Designing a nanobody against a RelE/ParE family toxin

The starting nanobody sits across a strand surface and neighbouring loops of its target, a bacterial RelE/ParE family toxin from a type II toxin-antitoxin system. Every effect comes from comparing modelled complexes, so structures and outcomes alike are computed, not measured.

Target sequence: MSEDSNYQIVFSPQARKAFQKLPKKVQQRLDAKIILLAENPRPPGVVALQGYLGLLRLRVGNYRVIYQVEDDRLLVIVIKVAHRRDVYRRKN

Starting nanobody: QVQLQESGGGLVQAGGSLRLSCAASGNTSSIDIMGWYRQAPGKEREFVAGILDGLTNYADSVKGRFTISRDNAKNTVYLQMNSLKPEDTAVYYCAAIVDFEPDLYWGQGTQVTVSS

Folding the sequences together gives this model.
Amino acid sequence: MSEDSNYQIVFSPQARKAFQKLPKKVQQRLDAKIILLAENPRPPGVVALQGYLGLLRLRVGNYRVIYQVEDDRLLVIVIKVAHRRDVYRRKN
Amino acid sequence: QVQLQESGGGLVQAGGSLRLSCAASGNTSSIDIMGWYRQAPGKEREFVAGILDGLTNYADSVKGRFTISRDNAKNTVYLQMNSLKPEDTAVYYCAAIVDFEPDLYWGQGTQVTVSS
Repeated sequence: MSEDSNYQIVFSPQARKAFQKLPKKVQQRLDAKIILLAENPRPPGVVALQGYLGLLRLRVGNYRVIYQVEDDRLLVIVIKVAHRRDVYRRKN
Repeated sequence: QVQLQESGGGLVQAGGSLRLSCAASGNTSSIDIMGWYRQAPGKEREFVAGILDGLTNYADSVKGRFTISRDNAKNTVYLQMNSLKPEDTAVYYCAAIVDFEPDLYWGQGTQVTVSS
């Protein structure tokens, strides 16, 4: 029997609640990108956040998915889904 | 544009305790992660503790002795430092991540001196 080498993706309770409040079109866009983490938890463009060891950030449009990877458990844990707060134009 | 102001530094005997505070001002709604770094004489600045919502992380050298906490209503982060050692002597810097971008905003630092 072949072993499943794909990562399991789970949401923290807080992240799931926040995700479910998003508009459905946004949920679909995020899901499409998040599920790809099962095959490759560190795709190109993901950055490590300084100041907090083990946090990775995946950018999807104006949204940020903050997650951790536990390689020995083949586990991706979505910690937070946040919207970009671009105040550049409002500052002017 | 976020400003960070540390307070609570000072001189304390080994084994003692000290509580640092960092008040954020300006566009504080854009702050996502807050944390503490320190720089001892002749050494590079090093990570001490960070907090994202209720999720905390610590450098190995301070685990069990230091506790980070955050008051979101006051946009203030605290570092409770217990069982202080002379090797904890450093300038302690508050740091913030804004909009989950990896570049850090820095405070001016507060001196902590632990005498033996």

Numbering runs sequentially along each chain, without an antibody scheme. Target residues are introduced by "toxin"; all others belong to the nanobody.

The CDR3 loop places Phe100 on the toxin's strands, flanked by Asp99 and Glu101, which pair with arginines. CDR2 reaches toxin Ile79 and Lys80, while framework Tyr37 and Phe47 rest against toxin Gly51.

Step 1 combines p.Thr56Ile, p.Asp99Gln and p.Phe100Tyr. Thr56 has no lasting contact, Asp99 forms salt bridges with toxin Arg64 and Arg84, and Phe100 lies against toxin Arg57, Arg64, Ile66, Lys80 and Ala82. Do these mutations damage predicted binding?

Result: They do, severely, and no reliable pose emerges. Enlarging two neighbouring interface residues may disturb the fit of CDR3.

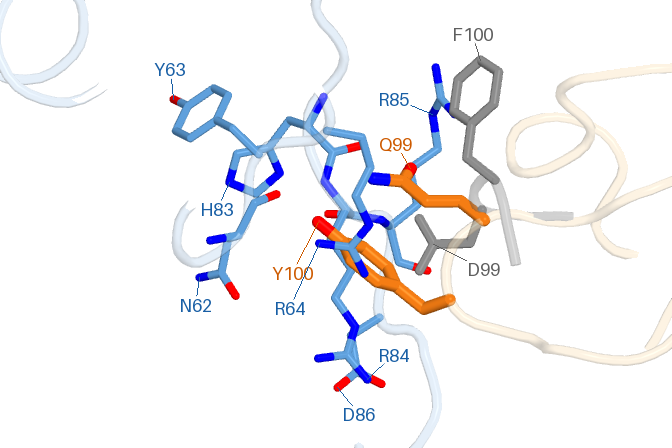
The p.Phe100Tyr and p.Asp99Gln mutations, overlaid on the earlier pose near toxin Arg64 and Arg84, with old side chains gray, new ones orange and target residues blue. These views use one predicted model apiece and draw its polar contacts as dashes; the text counts only contacts that most of the models share.

Step 2 tries p.Leu52Trp and p.Asp99Phe. Leu52 grazes toxin Leu55, Ile66, Ile79 and Lys80, and Asp99 holds its two arginines. Will the modelled binder engage more strongly?

Result: No, far less strongly, with no dependable placement. Two bulky rings may be hard to accommodate, one of them amid charged groups.

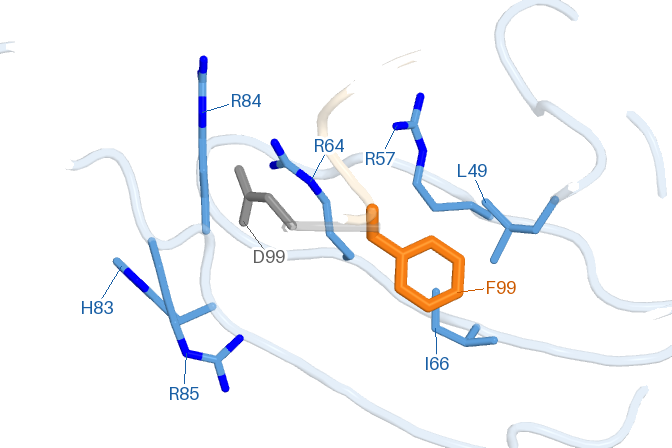
The p.Asp99Phe mutation, overlaid on the earlier pose near toxin Arg64 and Arg84.

Step 3 makes p.Asp53Thr and p.Leu55Pro in CDR2. Asp53 pairs with toxin Lys80, and Leu55 leans on toxin Ile79. Is this variant predicted to bind worse than the best design so far?

Result: Yes, much worse, and its position is uncertain. Threonine cannot form the salt bridge, and proline may distort the loop.

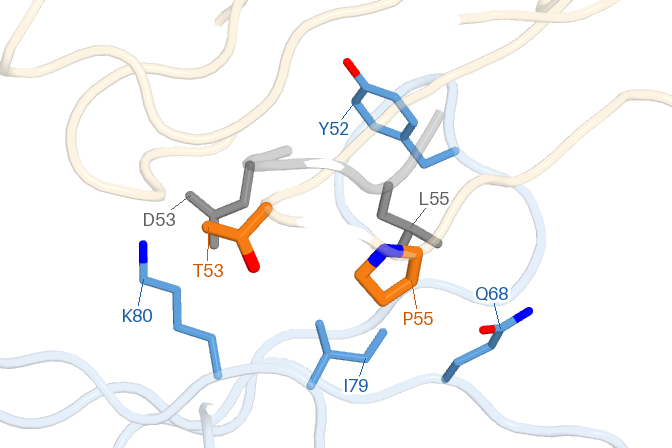
The p.Leu55Pro and p.Asp53Thr mutations near toxin Ile79 and Lys80.

Step 4 introduces p.Ile33Gly, p.Asp99Ser and p.Phe100Ser. Ile33, in CDR1, brushes toxin Leu49 and Leu55; the other two meet the arginines and strands. Does predicted binding survive intact?

Result: No, it weakens greatly, leaving no convincing pose. Such small replacements probably leave too little surface against the toxin.

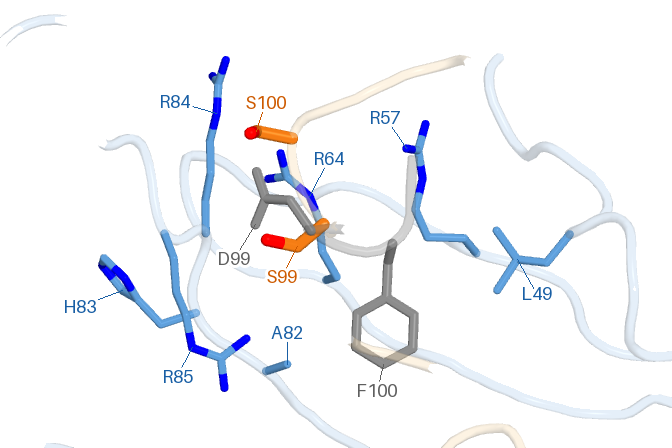
The p.Phe100Ser and p.Asp99Ser mutations, overlaid on the earlier pose near toxin Arg57, Arg64 and Arg84.

Step 5 applies p.Asp99Asn, p.Phe100Leu and p.Glu101Pro. Alongside the contacts of Asp99 and Phe100, Glu101 forms salt bridges with toxin Arg57, Arg59 and Arg64. Is modelled binding damaged?

Result: It is, badly, and the pose is unresolved. Losing both acids and the ring together, while stiffening the backbone, may be more than CDR3 tolerates.

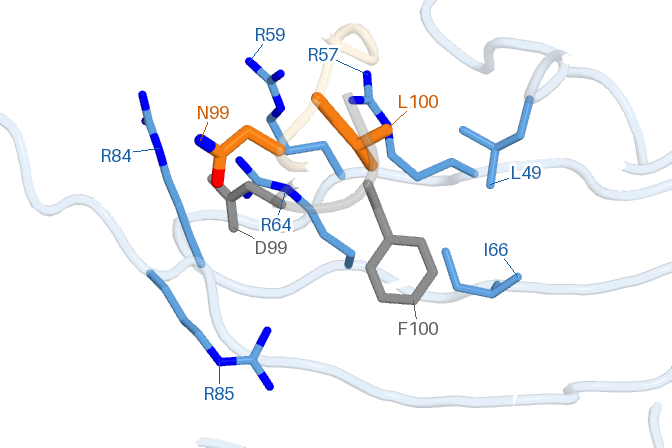
The p.Phe100Leu and p.Asp99Asn mutations, overlaid on the earlier pose near toxin Arg57, Arg64 and Arg84.

Step 6 pairs p.Ser30Tyr in CDR1 with p.Leu104Ile in CDR3. Ser30 only skims toxin Arg85, and Leu104 toxin Gln50. Will predicted engagement be stronger?

Result: Yes, stronger, and both mutations are carried forward. Tyr30 lies against toxin Arg85 and hydrogen-bonds to it through its own backbone, while Ile104 settles against toxin Gln50. Firmer contact at both edges plausibly helps, since aromatic rings sit well along arginines.

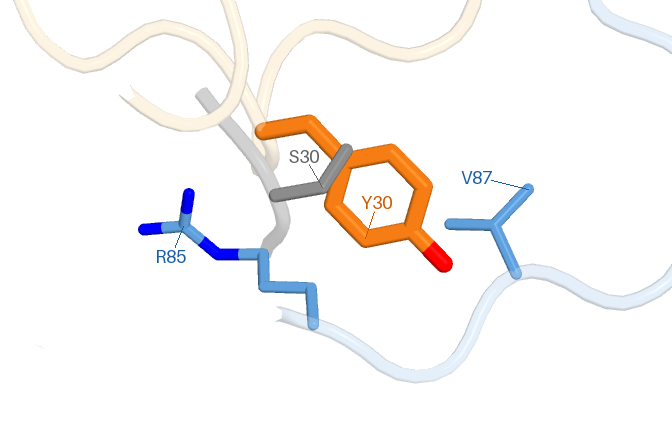
The p.Ser30Tyr mutation near toxin Arg85 and Val87.

Step 7 adds p.Gly54Asp, p.Ile97Asn and p.Pro102Asp. Gly54 has no regular partner, Ile97 rests on toxin Gln50, and Pro102 lightly meets toxin Ala48, Leu49, Gln50 and Arg57. Is the variant predicted to bind worse?

Result: No, it is better, and all three are kept. Asn97 hydrogen-bonds to the backbone of toxin Gln50. Asp102 bonds to that residue through its own backbone and forms a salt bridge with toxin Arg57. These polar pairings likely explain the gain, as Asp54 finds no steady partner, though no mutation is isolated.

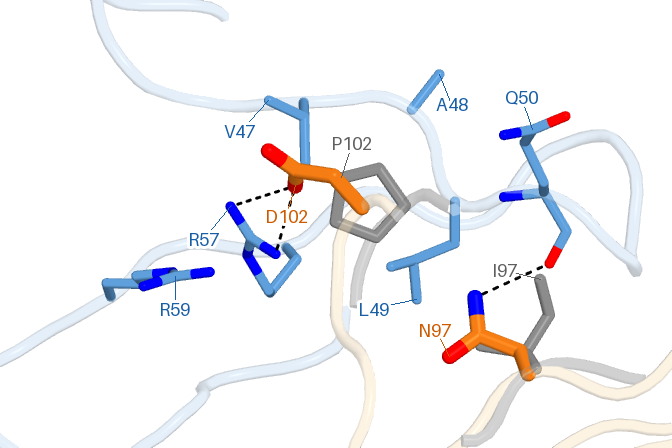
The p.Pro102Asp and p.Ile97Asn mutations near toxin Gln50 and Arg57.

Step 8 tests p.Asn27Leu, p.Ile33His and p.Asp99Glu on this updated design. Asn27 grazes toxin Tyr88, and Ile33 covers toxin Leu49, Gly51 and Tyr52. Asp99 now touches toxin Arg84 and holds toxin Arg85 by a salt bridge and a hydrogen bond. Does modelled binding stay intact?

Result: No, it falls sharply, without a trustworthy pose. Histidine may suit the nonpolar patch poorly, and glutamate keeps the charge but may be too long.

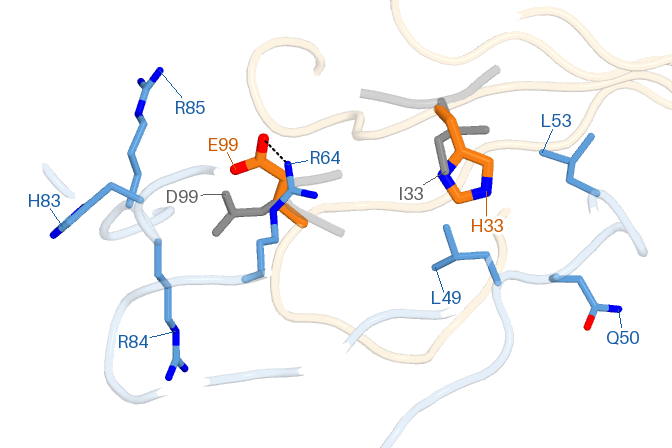
The p.Ile33His and p.Asp99Glu mutations near toxin Leu49, Arg84 and Arg85.

Step 9 makes p.Gly35His and p.Thr56Phe. Gly35 just reaches toxin Gly51, and the backbone of Thr56 now hydrogen-bonds to toxin Tyr52. Do they harm predicted binding?

Result: They do, greatly. His35 presses against toxin Gly51, Phe56 loses the hydrogen bond, and Ile33 leaves toxin Gly51 and Tyr52. The added bulk may push this toxin loop away.

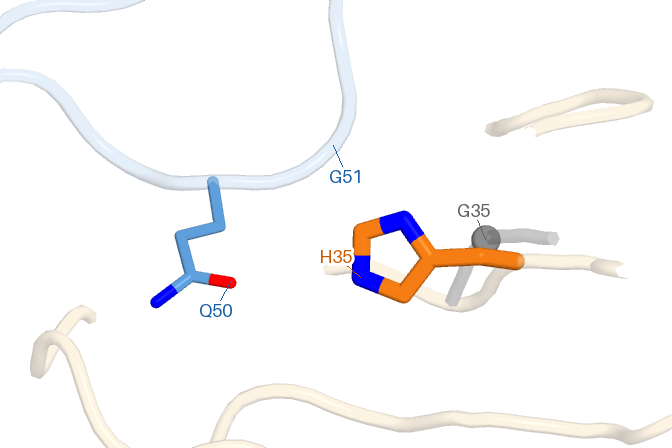
The p.Gly35His mutation near toxin Gln50 and Gly51.

Step 10 combines p.Asn57Tyr, p.Asp99Asn and p.Ile104Gln. Asn57 touches toxin Tyr52 and bonds to the backbone of toxin Leu53, Asp99 holds toxin Arg85, and Ile104 meets toxin Gln50. Will the modelled binder engage more strongly?

Result: No, much less strongly. Tyr57 and Asn99 keep some contact but lose their predecessors' polar bonds, Gln104 scarcely reaches toxin Gln50, and Tyr37 releases toxin Gly51. A looser hold on that loop is a likely cause.

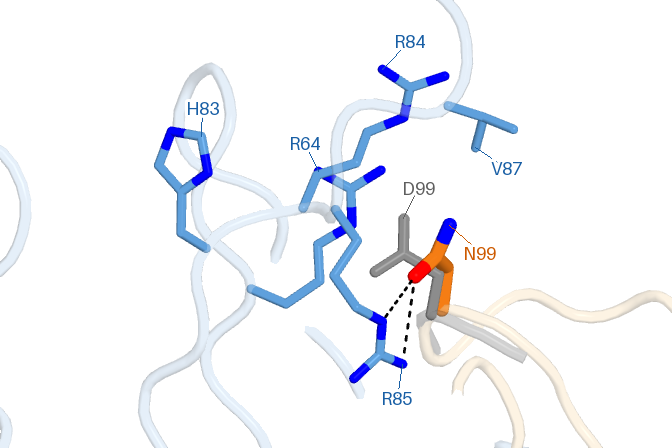
The p.Asp99Asn mutation near toxin Arg84 and Arg85.

Step 11 tries p.Gly35Ala, p.Gly50Ala and p.Leu55Val. Both glycines lightly touch toxin Gly51, and Gly50 and Leu55 meet toxin Tyr52. Is predicted binding worse than in the best design so far?

Result: Yes, far worse, with no credible pose. Even methyl groups may crowd the glycine sites, although the shorter valine could also matter.

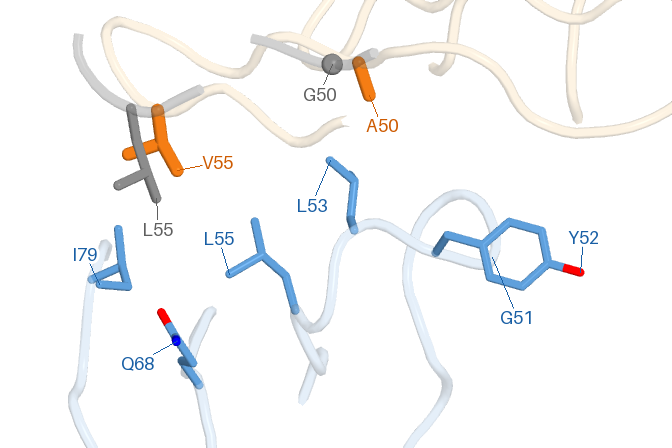
The p.Leu55Val and p.Gly50Ala mutations near toxin Gly51 and Tyr52.

Step 12 pairs p.Asp99Asn with p.Ile104Leu, replacing residues that contact toxin Arg84 and Arg85, and toxin Gln50, respectively. Does predicted binding survive intact?

Result: Yes, it is about the same, so the best design so far stands. Asn99 hydrogen-bonds to both the backbone and side chain of toxin Arg85, and Leu104 contacts toxin Gln50 and Gly51. Size and hydrogen bonding seem to matter more than charge at 99, which points to the accompanying mutations in steps 5 and 10.

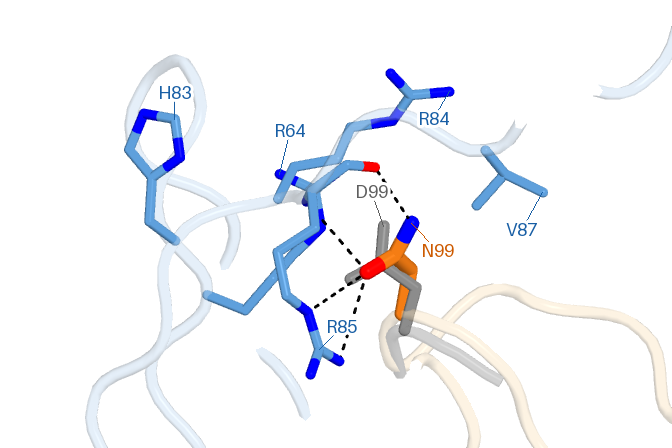
The p.Asp99Asn mutation beside toxin Arg64, Arg84 and Arg85.

Step 13 introduces p.Gly50Ser, p.Asp99Gln and p.Asp102Gln. Gly50 skims toxin Gly51 and Tyr52, while the aspartates pair with toxin Arg85 and Arg57. Is modelled binding damaged?

Result: It is, heavily. Ser50 grazes toxin Leu53, and the glutamines instead touch toxin Val87 and Val47. Both salt bridges vanish, as does one between Asp32 and toxin Arg85, suggesting that the longer amides fit these sites poorly.

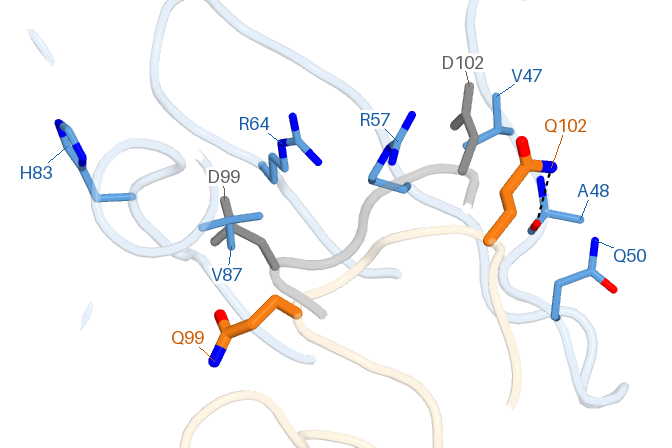
The p.Asp99Gln and p.Asp102Gln mutations near toxin Val47, Arg57 and Val87.

Step 14 makes p.Gly50Phe and p.Thr56Met, at two CDR2 residues that meet toxin Tyr52, one lightly and one by a hydrogen bond. Will predicted engagement strengthen?

Result: No, it becomes far weaker. Phe50 reaches toxin Leu53 and Leu55, but Met56 has no lasting contact, and the nanobody's Leu55 and Asn57 stop resting on toxin Tyr52. The new ring may displace that tyrosine.

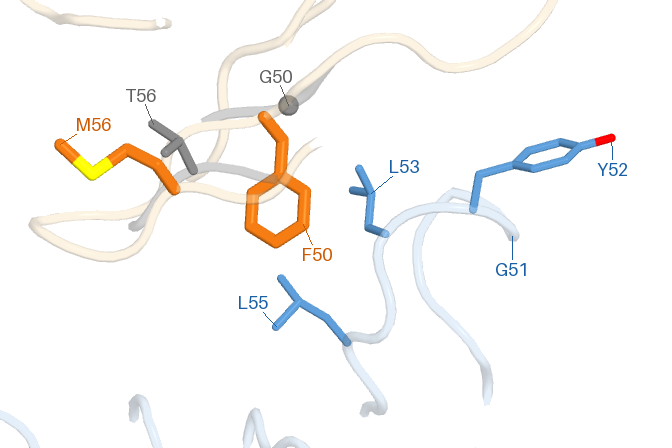
The p.Gly50Phe and p.Thr56Met mutations near toxin Tyr52, Leu53 and Leu55.

Step 15 applies p.Tyr30Phe, p.Gly50Val and p.Asn97Gln. Tyr30 lies against toxin Arg85 and Val87, Gly50 borders toxin Gly51 and Tyr52, and Asn97 bonds to toxin Gln50. Is this variant predicted to bind worse?

Result: Yes, much worse, and the pose shifts. Phe30 moves to toxin Asp86, Val50 contacts toxin Tyr52 and Leu53, and Gln97 loses the hydrogen bond. Filling position 50 may again misalign the interface, though the three effects cannot be separated.

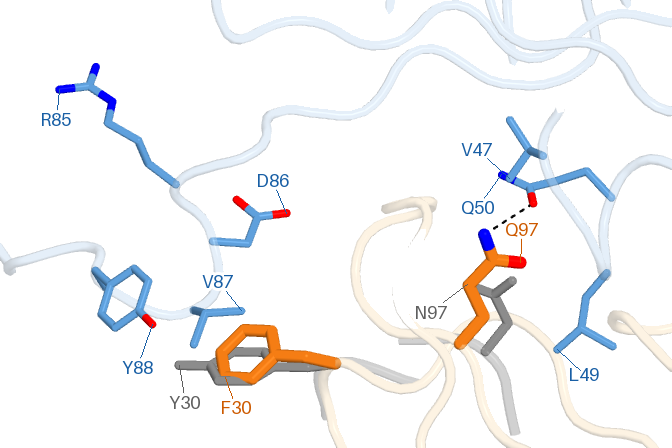
The p.Tyr30Phe and p.Asn97Gln mutations near toxin Gln50, Arg85 and Asp86.

Step 16 combines p.Gly35Leu, p.Phe100Tyr and p.Ile104Ser. Gly35 brushes toxin Gly51, Phe100 sits against toxin Leu49, Ile66, Lys80 and Ala82, and Ile104 meets toxin Gln50. Does modelled binding hold up?

Result: No, it weakens greatly. Leu35 contacts toxin Gln50, which Ser104 hardly reaches, and Tyr100 trades toxin Lys80 and Ala82 for toxin Arg57 and Arg64. Ile33 and Tyr37 no longer rest on toxin Gly51, consistent with crowding at position 35.

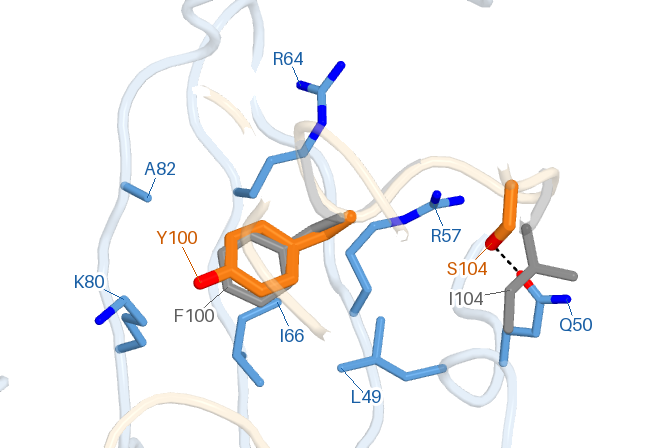
The p.Phe100Tyr and p.Ile104Ser mutations near toxin Leu49, Gln50 and Ile66.

Step 17 tests p.Tyr30Gly, p.Val98Glu and p.Ile104Phe. Tyr30 covers toxin Arg85 and Val87, Val98 has no steady partner, and Ile104 touches toxin Gln50. Do these mutations damage predicted binding?

Result: They do, severely. Phe104 keeps its contact, but Gly30 and Glu98 make none that last. Asp32 loses its salt bridge to toxin Arg85, and Asn97 its bond to toxin Gln50. Removing the tyrosine plausibly loosens the CDR1 edge.

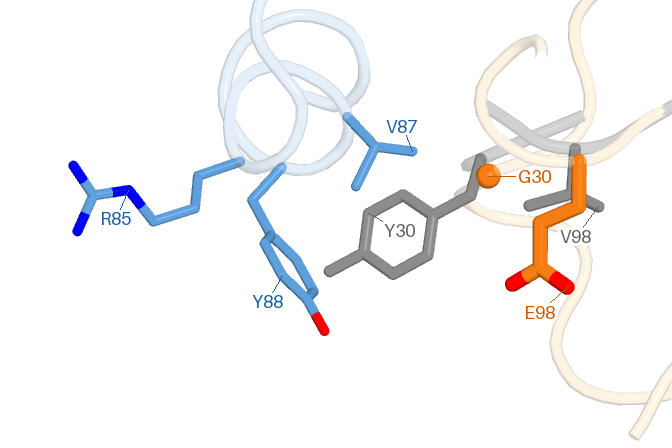
The p.Tyr30Gly and p.Val98Glu mutations near toxin Arg85 and Val87.

The overall best design comes from step 7 and carries p.Ser30Tyr, p.Gly54Asp, p.Ile97Asn, p.Pro102Asp and p.Leu104Ile. It is predicted to bind far better than the start, with moderate confidence in the modelled interface.

Final nanobody: QVQLQESGGGLVQAGGSLRLSCAASGNTSYIDIMGWYRQAPGKEREFVAGILDDLTNYADSVKGRFTISRDNAKNTVYLQMNSLKPEDTAVYYCAANVDFEDDIYWGQGTQVTVSS

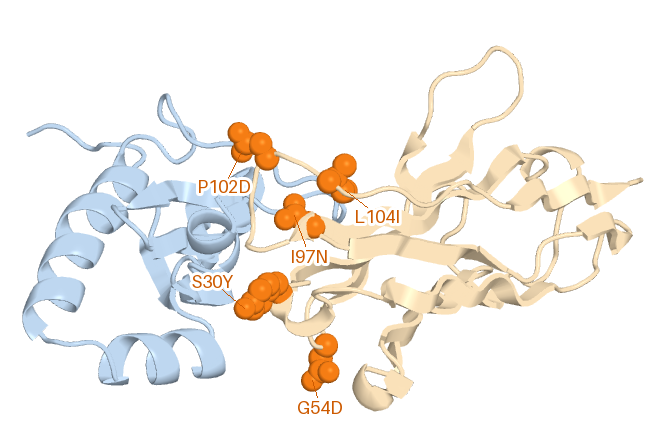
The final complex, with the target pale blue, the binder pale orange and side chains that differ from the start as orange spheres.

Because mutations always came in groups, preferences at single positions are inferences. The predictions favor acids facing this toxin's basic residues: Asp32 for toxin Arg85, Asp53 for toxin Lys80, Glu101 for toxin Arg59 and Arg64, and Asp102 for toxin Arg57. Position 99 suits a short polar side chain, aspartate or asparagine. Rings suit positions 30 and 100, with tyrosine along toxin Arg85 and phenylalanine over the strands.

Around the toxin loop from Leu49 to Leu53, the predictions favor aliphatic side chains at 33, 52, 55 and 104, and hydrogen bonds from Tyr37, Thr56, Asn57 and Asn97. They disfavor any side chain at Gly35 or Gly50, longer replacements at 97, 99 or 102, proline at 55 or 101, and stripping the rings from 30 or 100.